# Design review: a minibinder for archaeal translation initiation factor 6

The target was translation initiation factor 6 from Archaea, a protein that binds the large ribosomal subunit. Its site combined nonpolar side chains, including Tyr13, Phe17, Leu56 and Tyr187, with polar loop residues such as Arg30, Ser52 to Thr55, and Asn142.

Target sequence: MSVVRLNFSEIPYLGAFALATDDFLAVPSRLGKIPKRSSEALNVPMFKTLISESTLIGVLSAGNSNGVIVPDHIDTDENKLEEKLGIKVRRIPGKSTALGNQVLTNDNGAIVNPDLPDESLDTIEKTLEVPIKRSTLAGLKNVGASAVATNRGALLHIDVEEGELEIVEDFLNVPADIGTASSGVKYVGTCIVANSNGALIGENTTGPELGRIENTLGFT

Starting binder, 65 residues: MKVDLSKVKNKKDAKKAAKELFKEFKKENPDASDAKIEESVFLELYKNRKKIGFDTIYLLFDGVF

Computed backbone of the complex, before any changes:
């Protein structure tokens, strides 16, 4: 089954706590037992870790099949994470810590918070090895929180404007549609962990929400 | 002093409460990373989500931290 309902320790906002690519699933080492169905649904190995001593892996980091970006913080051990994941991991210069909230990426492109400085974008582009576009989603600068993207599709905040949706489709090279998750939450990137093989959604996600997620991310 | 979450009625109140919780938790744990403190604030707000009547996940994604 491509889309699985589950919670991490009774919390349905899975995207805040995990990072998935087509090569791996990173989950917190300190949030209790993570269901085995998580890695089975995404069909990738699961690695337990922390970012900067925090379980908020999805808030703090973003990544694709080429690399992972993490905060430039004294408590961030990018070398240990690189060894564990087998993929390049780079600290992004700047004061922003919530990189996963600010970057929406797949293997074709990345859309980033328009306020990120050029120095940050240079390192992000080198790490993810994809073209970068500054944009908002629904007028919001935290584009990674406002959408989830894979190499098959993107689900966006329900209030996204037509022009923003077109930017996502063109730049990430996937079809996009709008929706909610976790019983009406618009910040779908904080709710959903997905790759080309499957998706994890919170247990309180409704049937209509699940159907939209399946259709948009290409599981139907 | 503990932050009084019963008075949080909107996004502006929630942002203020989150910043106050951050200061309180950082004072209690001065050696903890800012990211770990942010996690603690999220979990405290999430624990009280039914009492404060708003979506606490929004606070993490409106740039409060």
């Amino acid at each position: 089954m491509s889309v699985v309902r589950l919670n991490f320790s009774e919390i349905p906002y899975l995207g805040a706590f995990a990072l998935a690519t087509d090569d791996f699933l990173a989950v917190p080492s300190r949030l209790g037992k993570i269901p085995k169905r998580s890695s089975e649904a995404l069909n990738v190995p699961m690695f337990k870790t922390l970012i900067s001593e925090s379980t908020l892996i999805g808030v703090l980091s973003a990544g694709n099949s080429n690399g992972v970006i993490v905060p430039d913080h004294i408590d961030t051990d990018e070398n240990k994470l690189e060894e564990k994941l087998g993929i390049k991991v780079r600290r992004i210069p700047g004061k922003s810590t919530a990189l996963g909230n600010q970057v929406l990426t797949n293997d074709n492109g990345a859309i980033v918070n328009p306020d990120l400085p050029d120095e940050s974008l240079d390192t992000i582009e080198k790490t993810l090895e994809v073209p970068i576009k500054r944009s908002t989603l629904a007028g919001l600068k935290n584009v990674g929180a406002s959408a989830v993207a894979t190499n098959r599709g993107a689900l966006l905040h329900i209030d996204v404007e037509e022009g923003e949706l077109e930017i996502v489709e063109d730049f990430l090279n996937v079809p996009a549609d709008i929706g909610t998750a976790s019983s009406g939450v618009k910040y779908v990137g904080t709710c959903i962990v997905a790759n080309s093989n499957g998706a994890l959604i919170g247990e309180n996600t409704t049937g209509p929400e699940l159907g939209r997620i399946e259709n948009t991310l290409g599981f139907t | 002093m503990k932050v009084d979450l019963s008075k949080v009625k909107n996004k502006k109140d929630a942002k203020k409460a989150a910043k106050e919780l951050f200061k309180e938790f950082k004072k209690e744990n001065p050696d903890a990373s800012d990211a770990k403190i942010e996690e603690s604030v999220f979990l405290e707000l999430y624990k009280n989500r039914k009492k404060i009547g708003f979506d606490t996940i929004y606070l993490l994604f409106d740039g409060v931290f």

All structures and binding outcomes here were computed, and none came from a measurement. Each round made replacements in the parent sequence, the best binder up to that point.

## 1. Binder Glu39 and Tyr46

Glutamate 39 to tryptophan was paired with tyrosine 46 to glutamate. Glu39 had formed a salt bridge with target Arg30 and hydrogen bonds with Thr55, while Tyr46 lay against target Ile11, Pro12 and Tyr13. Predicted affinity decreased, and the variant could not be placed reliably. Losing either set of contacts could have been responsible.

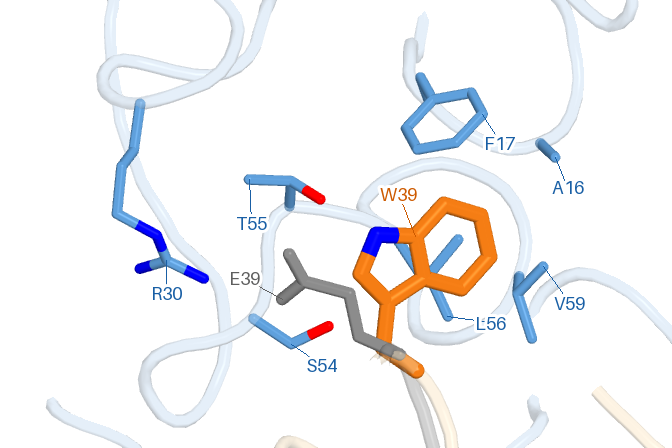
Glutamate 39 to tryptophan, overlaid on the parent pose near target Arg30 and Thr55, with the old side chain gray, the new one orange and target residues blue. Throughout, dashed lines are the polar contacts of just the one model drawn; only those that persist from model to model count as bonds in the text.

## 2. Binder Ser33 and Phe65

The replacements were serine 33 to tyrosine and phenylalanine 65 to threonine. Ser33 had hydrogen-bonded to the backbone of target Ser52, and Phe65 only grazed target Thr97. The pair was far inferior by the score, with no dependable binding position. A bulky ring may not have fitted where serine sat, though neither change was tested alone.

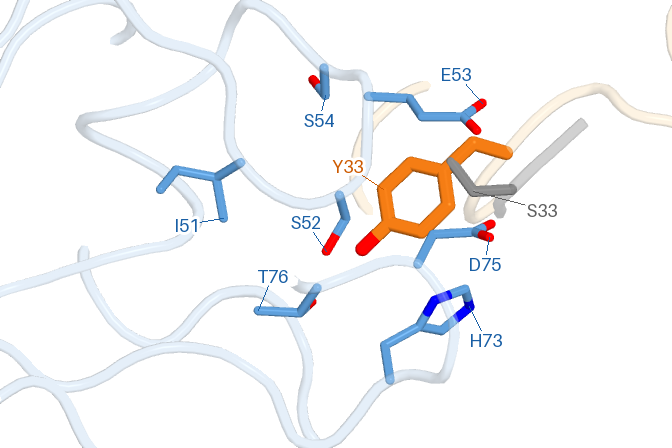
Serine 33 to tyrosine, overlaid on the parent pose near target Ser52 and Glu53.

## 3. Binder Lys36

Lysine 36 to arginine altered a second-helix residue that had only brushed target Arg30 and Ser52 to Ser54. Predicted affinity increased greatly, and the replacement was kept. Arg36 packed against target Arg30 and Glu53, and binder Ser33 gained a hydrogen bond to Glu53. Arginine's broad, flat end probably added enough contact to outweigh the like charge of Arg30.

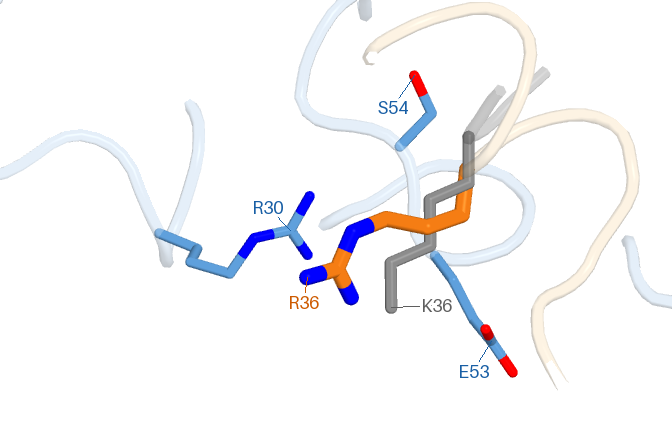
Lysine 36 to arginine, beside target Arg30, Glu53 and Ser54.

## 4. Binder Ala35 and Leu43

This round combined alanine 35 to leucine with leucine 43 to glycine. Ala35 had lightly touched target Ser52, Ser54 and Leu60, as Leu43 had target Ile11 and Phe17. The modelled interface deteriorated sharply, leaving the binder's placement uncertain. Leucine may have crowded the target loop, or glycine may have loosened the binder's helix.

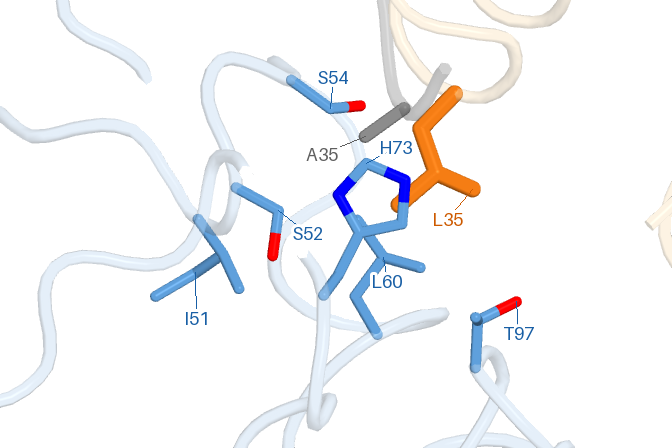
Alanine 35 to leucine, near target Ser52, Ser54 and Leu60.

## 5. Binder Phe42 and Phe65

Phenylalanine 42 to serine accompanied phenylalanine 65 to alanine. Phe42 had rested on target Phe17, whereas Phe65 had no consistent partner. Together they were predicted to weaken binding greatly. Ser42 merely grazed target Leu56, Ala65 grazed Thr97, and binder Tyr46 lost its packing on Ile11. The missing aromatic contact at 42 was the likelier cause, though it was not isolated.

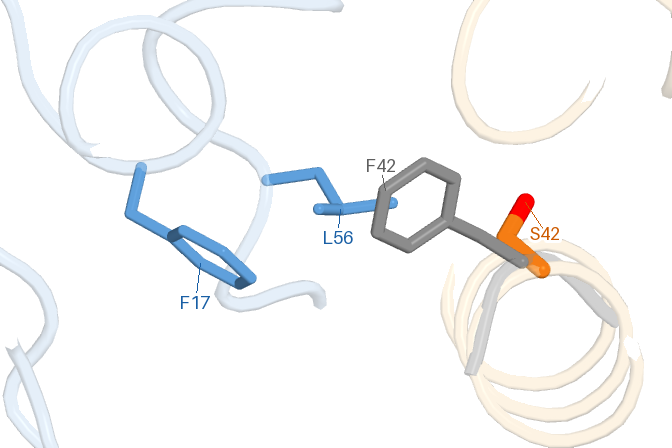
Phenylalanine 42 to serine, with target Phe17 and Leu56.

## 6. Binder Leu43

Leucine 43 to asparagine changed a residue at the fringe of target Ile11 and Phe17. It was predicted to be harmful. Asn43 made no lasting contact, although binder Phe54 and Tyr58 gained some. Asparagine may have been too short to cover this nonpolar edge, and it also suits helices less well.

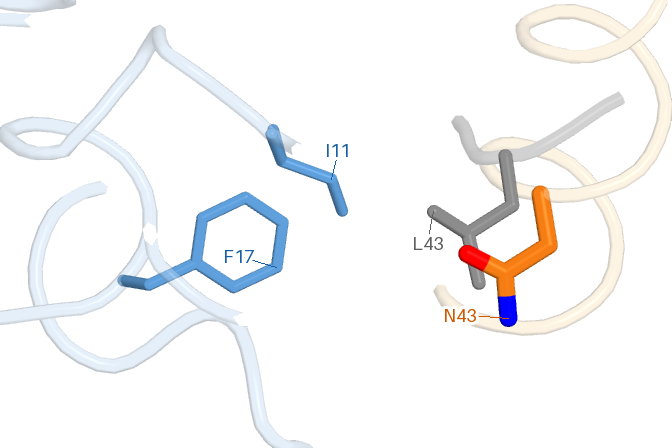
Leucine 43 to asparagine, near target Ile11 and Phe17.

## 7. Binder Glu39

Glutamate 39 to phenylalanine replaced the partner of target Arg30, Thr55 and Leu56. Predicted affinity decreased steeply, and no trustworthy pose emerged. A nonpolar ring can supply neither the salt bridge nor the hydrogen bonds, which probably explained the loss.

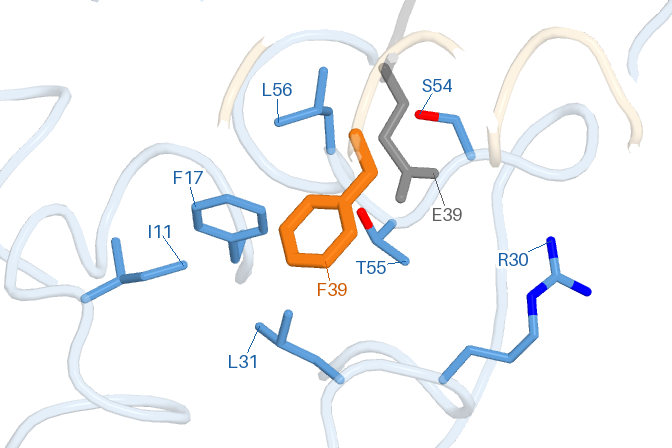
Glutamate 39 to phenylalanine, among target Arg30, Thr55 and Leu56.

## 8. Binder Ile57 and Tyr58

Isoleucine 57 to alanine and tyrosine 58 to glutamate both fell in the third helix. Ile57 had no steady contact in the parent sequence, and Tyr58 leaned on target Tyr187. The modelled interface improved, so both were carried forward.

Ala57 packed on target Tyr13 and Val185, while Glu58 kept the Tyr187 packing and added a hydrogen bond to it. Binder Phe61 gained packing on target Leu140, Asn142 and Ala145. Smaller side chains may have let the helix settle closer, but the credit belonged to the pair.

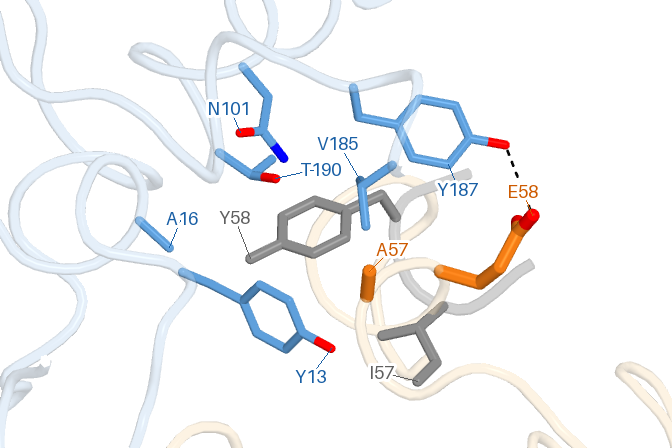
Isoleucine 57 to alanine and tyrosine 58 to glutamate, near target Tyr13, Val185 and Tyr187.

## 9. Binder Phe61

The next replacement was phenylalanine 61 to valine. Phe61 had packed on target Leu140, Asn142, Ala145 and Tyr187, with backbone hydrogen bonds to Asn101 and Asn142. The change was predicted to be harmless but no gain, and the parent sequence stayed. Val61 lost Leu140 and the hydrogen bonds but kept the other packing. A new contact between binder Phe65 and target Val59 may have compensated.

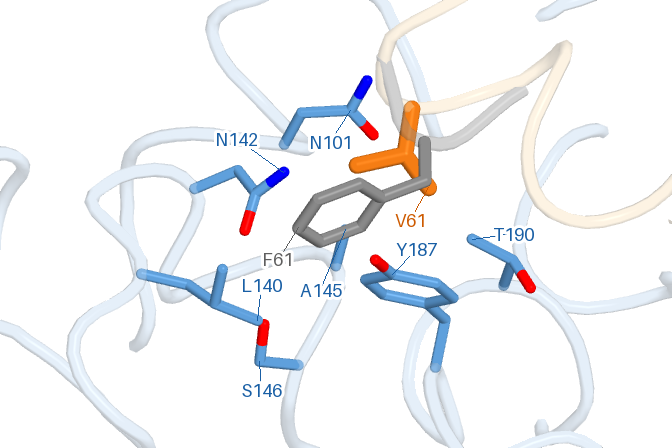
Phenylalanine 61 to valine, near target Asn142, Ala145 and Tyr187.

## 10. Binder Phe54

Phenylalanine 54 to glutamate altered a loop residue with no consistent target contact. The variant was superior by the score and became the parent sequence.

Glu54 also stayed clear of the target, so the effect was probably indirect. Binder Phe42 gained target Leu56, and binder Phe61 now reached target Tyr13 and Ala16. Meanwhile, binder Glu58 and Leu60 lost their hydrogen bonds to target Tyr187 and Asn101, respectively. A polar loop residue may have let the third helix reseat.

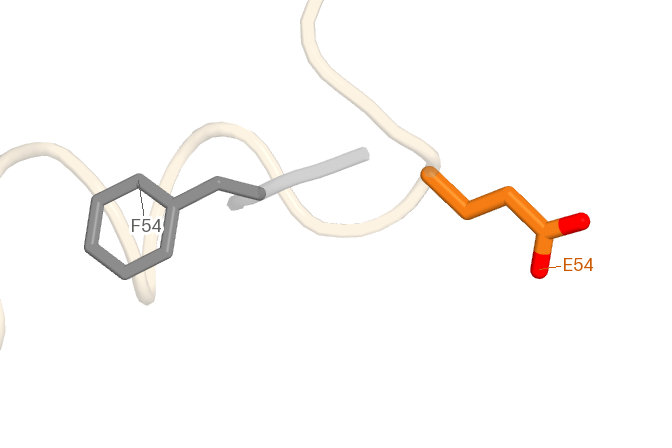
Phenylalanine 54 to glutamate, with the old binder overlaid on the new pose and no target residue close enough to draw.

## 11. Binder Phe61

Phenylalanine 61 to valine was made in the new parent sequence, where the ring lay against target Tyr13, Ala16 and Thr190 and the backbone bonded to Asn142. It was predicted to weaken binding severely. Val61 touched only target Ala145 and Tyr187, while binder Ala57 lost Tyr13 and binder Asp62 lost Tyr187. The contrast with round 9 suggested that the ring mattered more once it occupied this pocket.

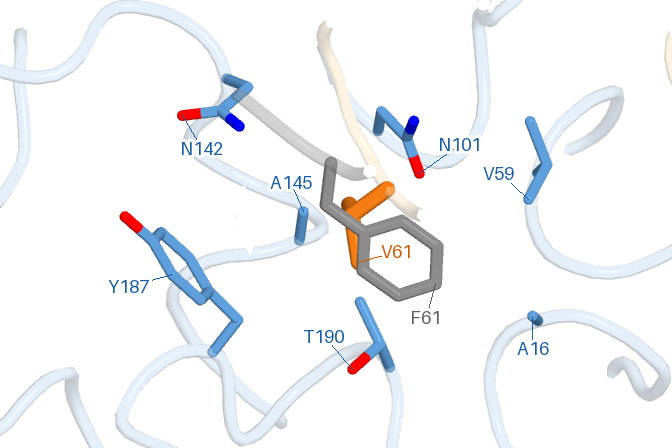
Phenylalanine 61 to valine, among target Ala16, Asn142, Ala145, Tyr187 and Thr190.

## 12. Binder Val64

Valine 64 to phenylalanine enlarged a third-helix residue that had no regular target partner. The result was far inferior by the score. Phe64 found no partner either. Binder Phe65 gained target Ala98, but binder Tyr46 lost its hydrogen bond to Glu10 and binder Asp62 left Tyr187. These shifts did not clearly explain so large a drop.

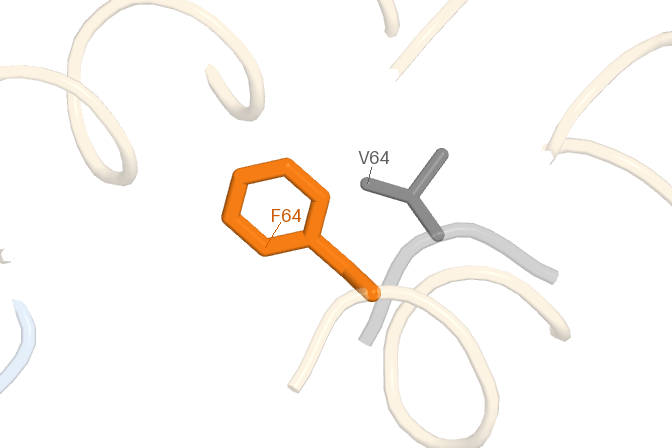
Valine 64 to phenylalanine, with no target residue close enough to draw.

## 13. Binder Glu39

Glutamate 39 to aspartate shortened the side chain that engaged target Arg30, Thr55 and Leu56. Despite the unchanged charge, predicted affinity decreased greatly. Asp39 kept the salt bridge and hydrogen bonds but packed on target Ser54 instead of Leu56, and binder Asp62 lost Tyr187. Holding the same polar partners with less reach may have pulled the binder out of position.

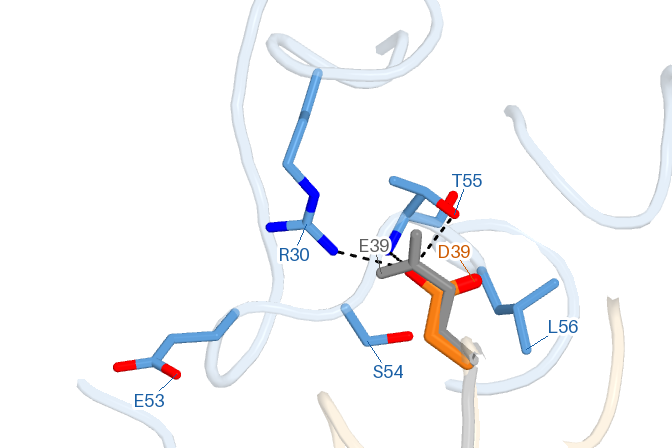
Glutamate 39 to aspartate, with target Arg30, Ser54, Thr55 and Leu56.

## 14. Binder Ala32 and Phe65

Alanine 32 to lysine came with phenylalanine 65 to aspartate. Ala32 had skimmed target Glu53, and Phe65 now packed on target Val59. The modelled interface deteriorated markedly. Lys32 formed no steady contact, even with Glu53, and Asp65 only brushed target Thr97. Losing the nonpolar cover on Val59 was a plausible cause, though the lysine could have contributed.

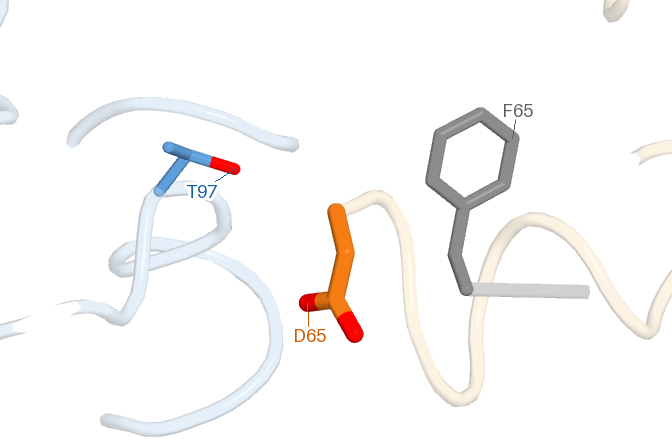
Phenylalanine 65 to aspartate, near target Thr97, with the old binder overlaid on the new pose.

## 15. Binder Phe61

Phenylalanine 61 to leucine replaced the ring held by target Tyr13, Ala16 and Thr190. This was predicted to be very harmful. Leu61 packed on target Asn142 and Tyr187 instead, without the backbone hydrogen bond, and binder Asp62 lost Tyr187. Like valine in this parent sequence, leucine apparently lacked the reach or flat shape to fill the pocket.

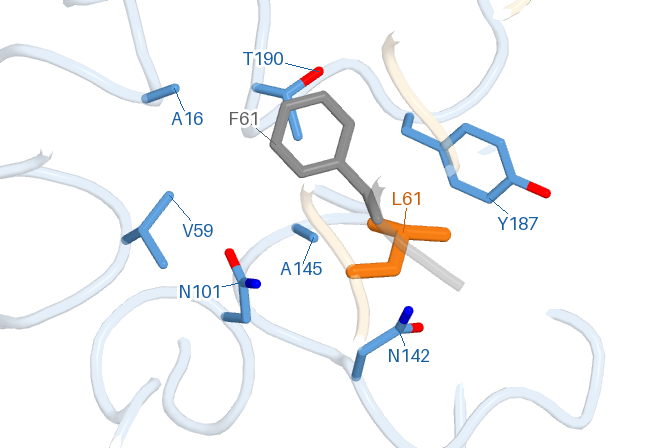
Phenylalanine 61 to leucine, near target Ala16, Asn142, Tyr187 and Thr190.

## 16. Binder Leu43

Leucine 43 to histidine changed a residue still in slight contact with target Ile11 and Phe17. Predicted affinity was about the same, and the replacement was not adopted. His43 packed on target Phe17, while binder Tyr46 lost its hydrogen bond to Glu10. The ring may have covered this edge as the shorter asparagine could not.

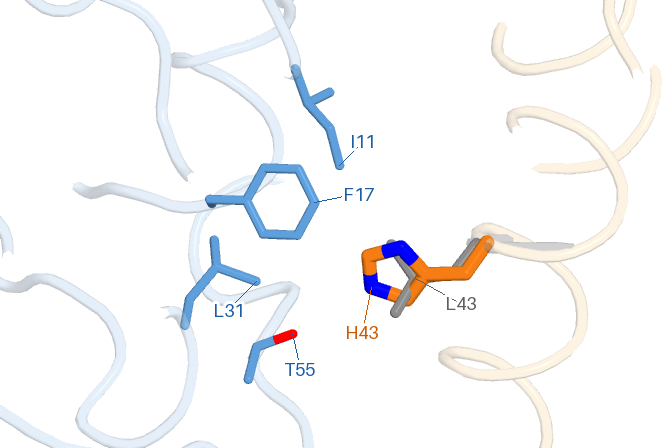
Leucine 43 to histidine, beside target Ile11 and Phe17.

## What the predictions favored

The best design came from round 10 and carried Arg36, Glu54, Ala57 and Glu58. It was far superior to the start by the score, with a confidently modelled interface.

Final binder: MKVDLSKVKNKKDAKKAAKELFKEFKKENPDASDARIEESVFLELYKNRKKIGEDTAELLFDGVF

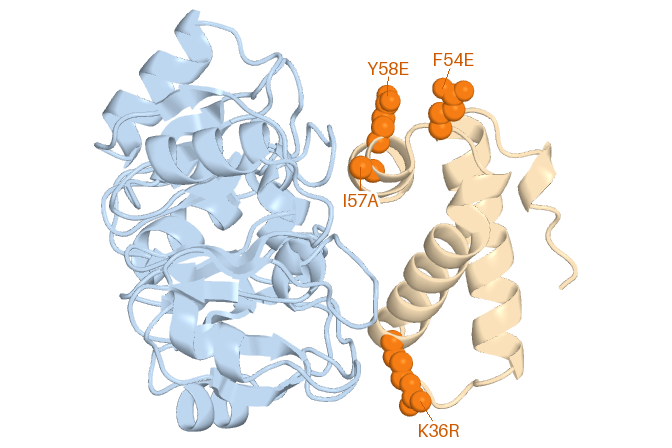
The final complex, with the target pale blue, the binder pale orange and the side chains that differ from the start as orange spheres.

At the target's polar loops, the predictions favored binder Glu39 against Arg30 and Thr55, and Arg36 against Glu53. Position 39 appeared to need both negative charge and length. At the nonpolar surface, they favored Phe61 against target Tyr13, Ala16 and Thr190. The small Ala57 and acidic Glu58 were favored as a pair near target Tyr187, along with a glutamate at binder position 54, off the interface.

Other binder residues were supported only by paired replacements: small Ser33 and Ala35 at target Ser52, and aromatic Phe42 on Phe17, Tyr46 on Ile11 to Tyr13, and Phe65 on Val59. Position 43 tolerated leucine or histidine.

The predictions argued against a ring or aspartate at binder position 39, asparagine at 43, phenylalanine at 64, and valine or leucine at 61 once Glu54 was present.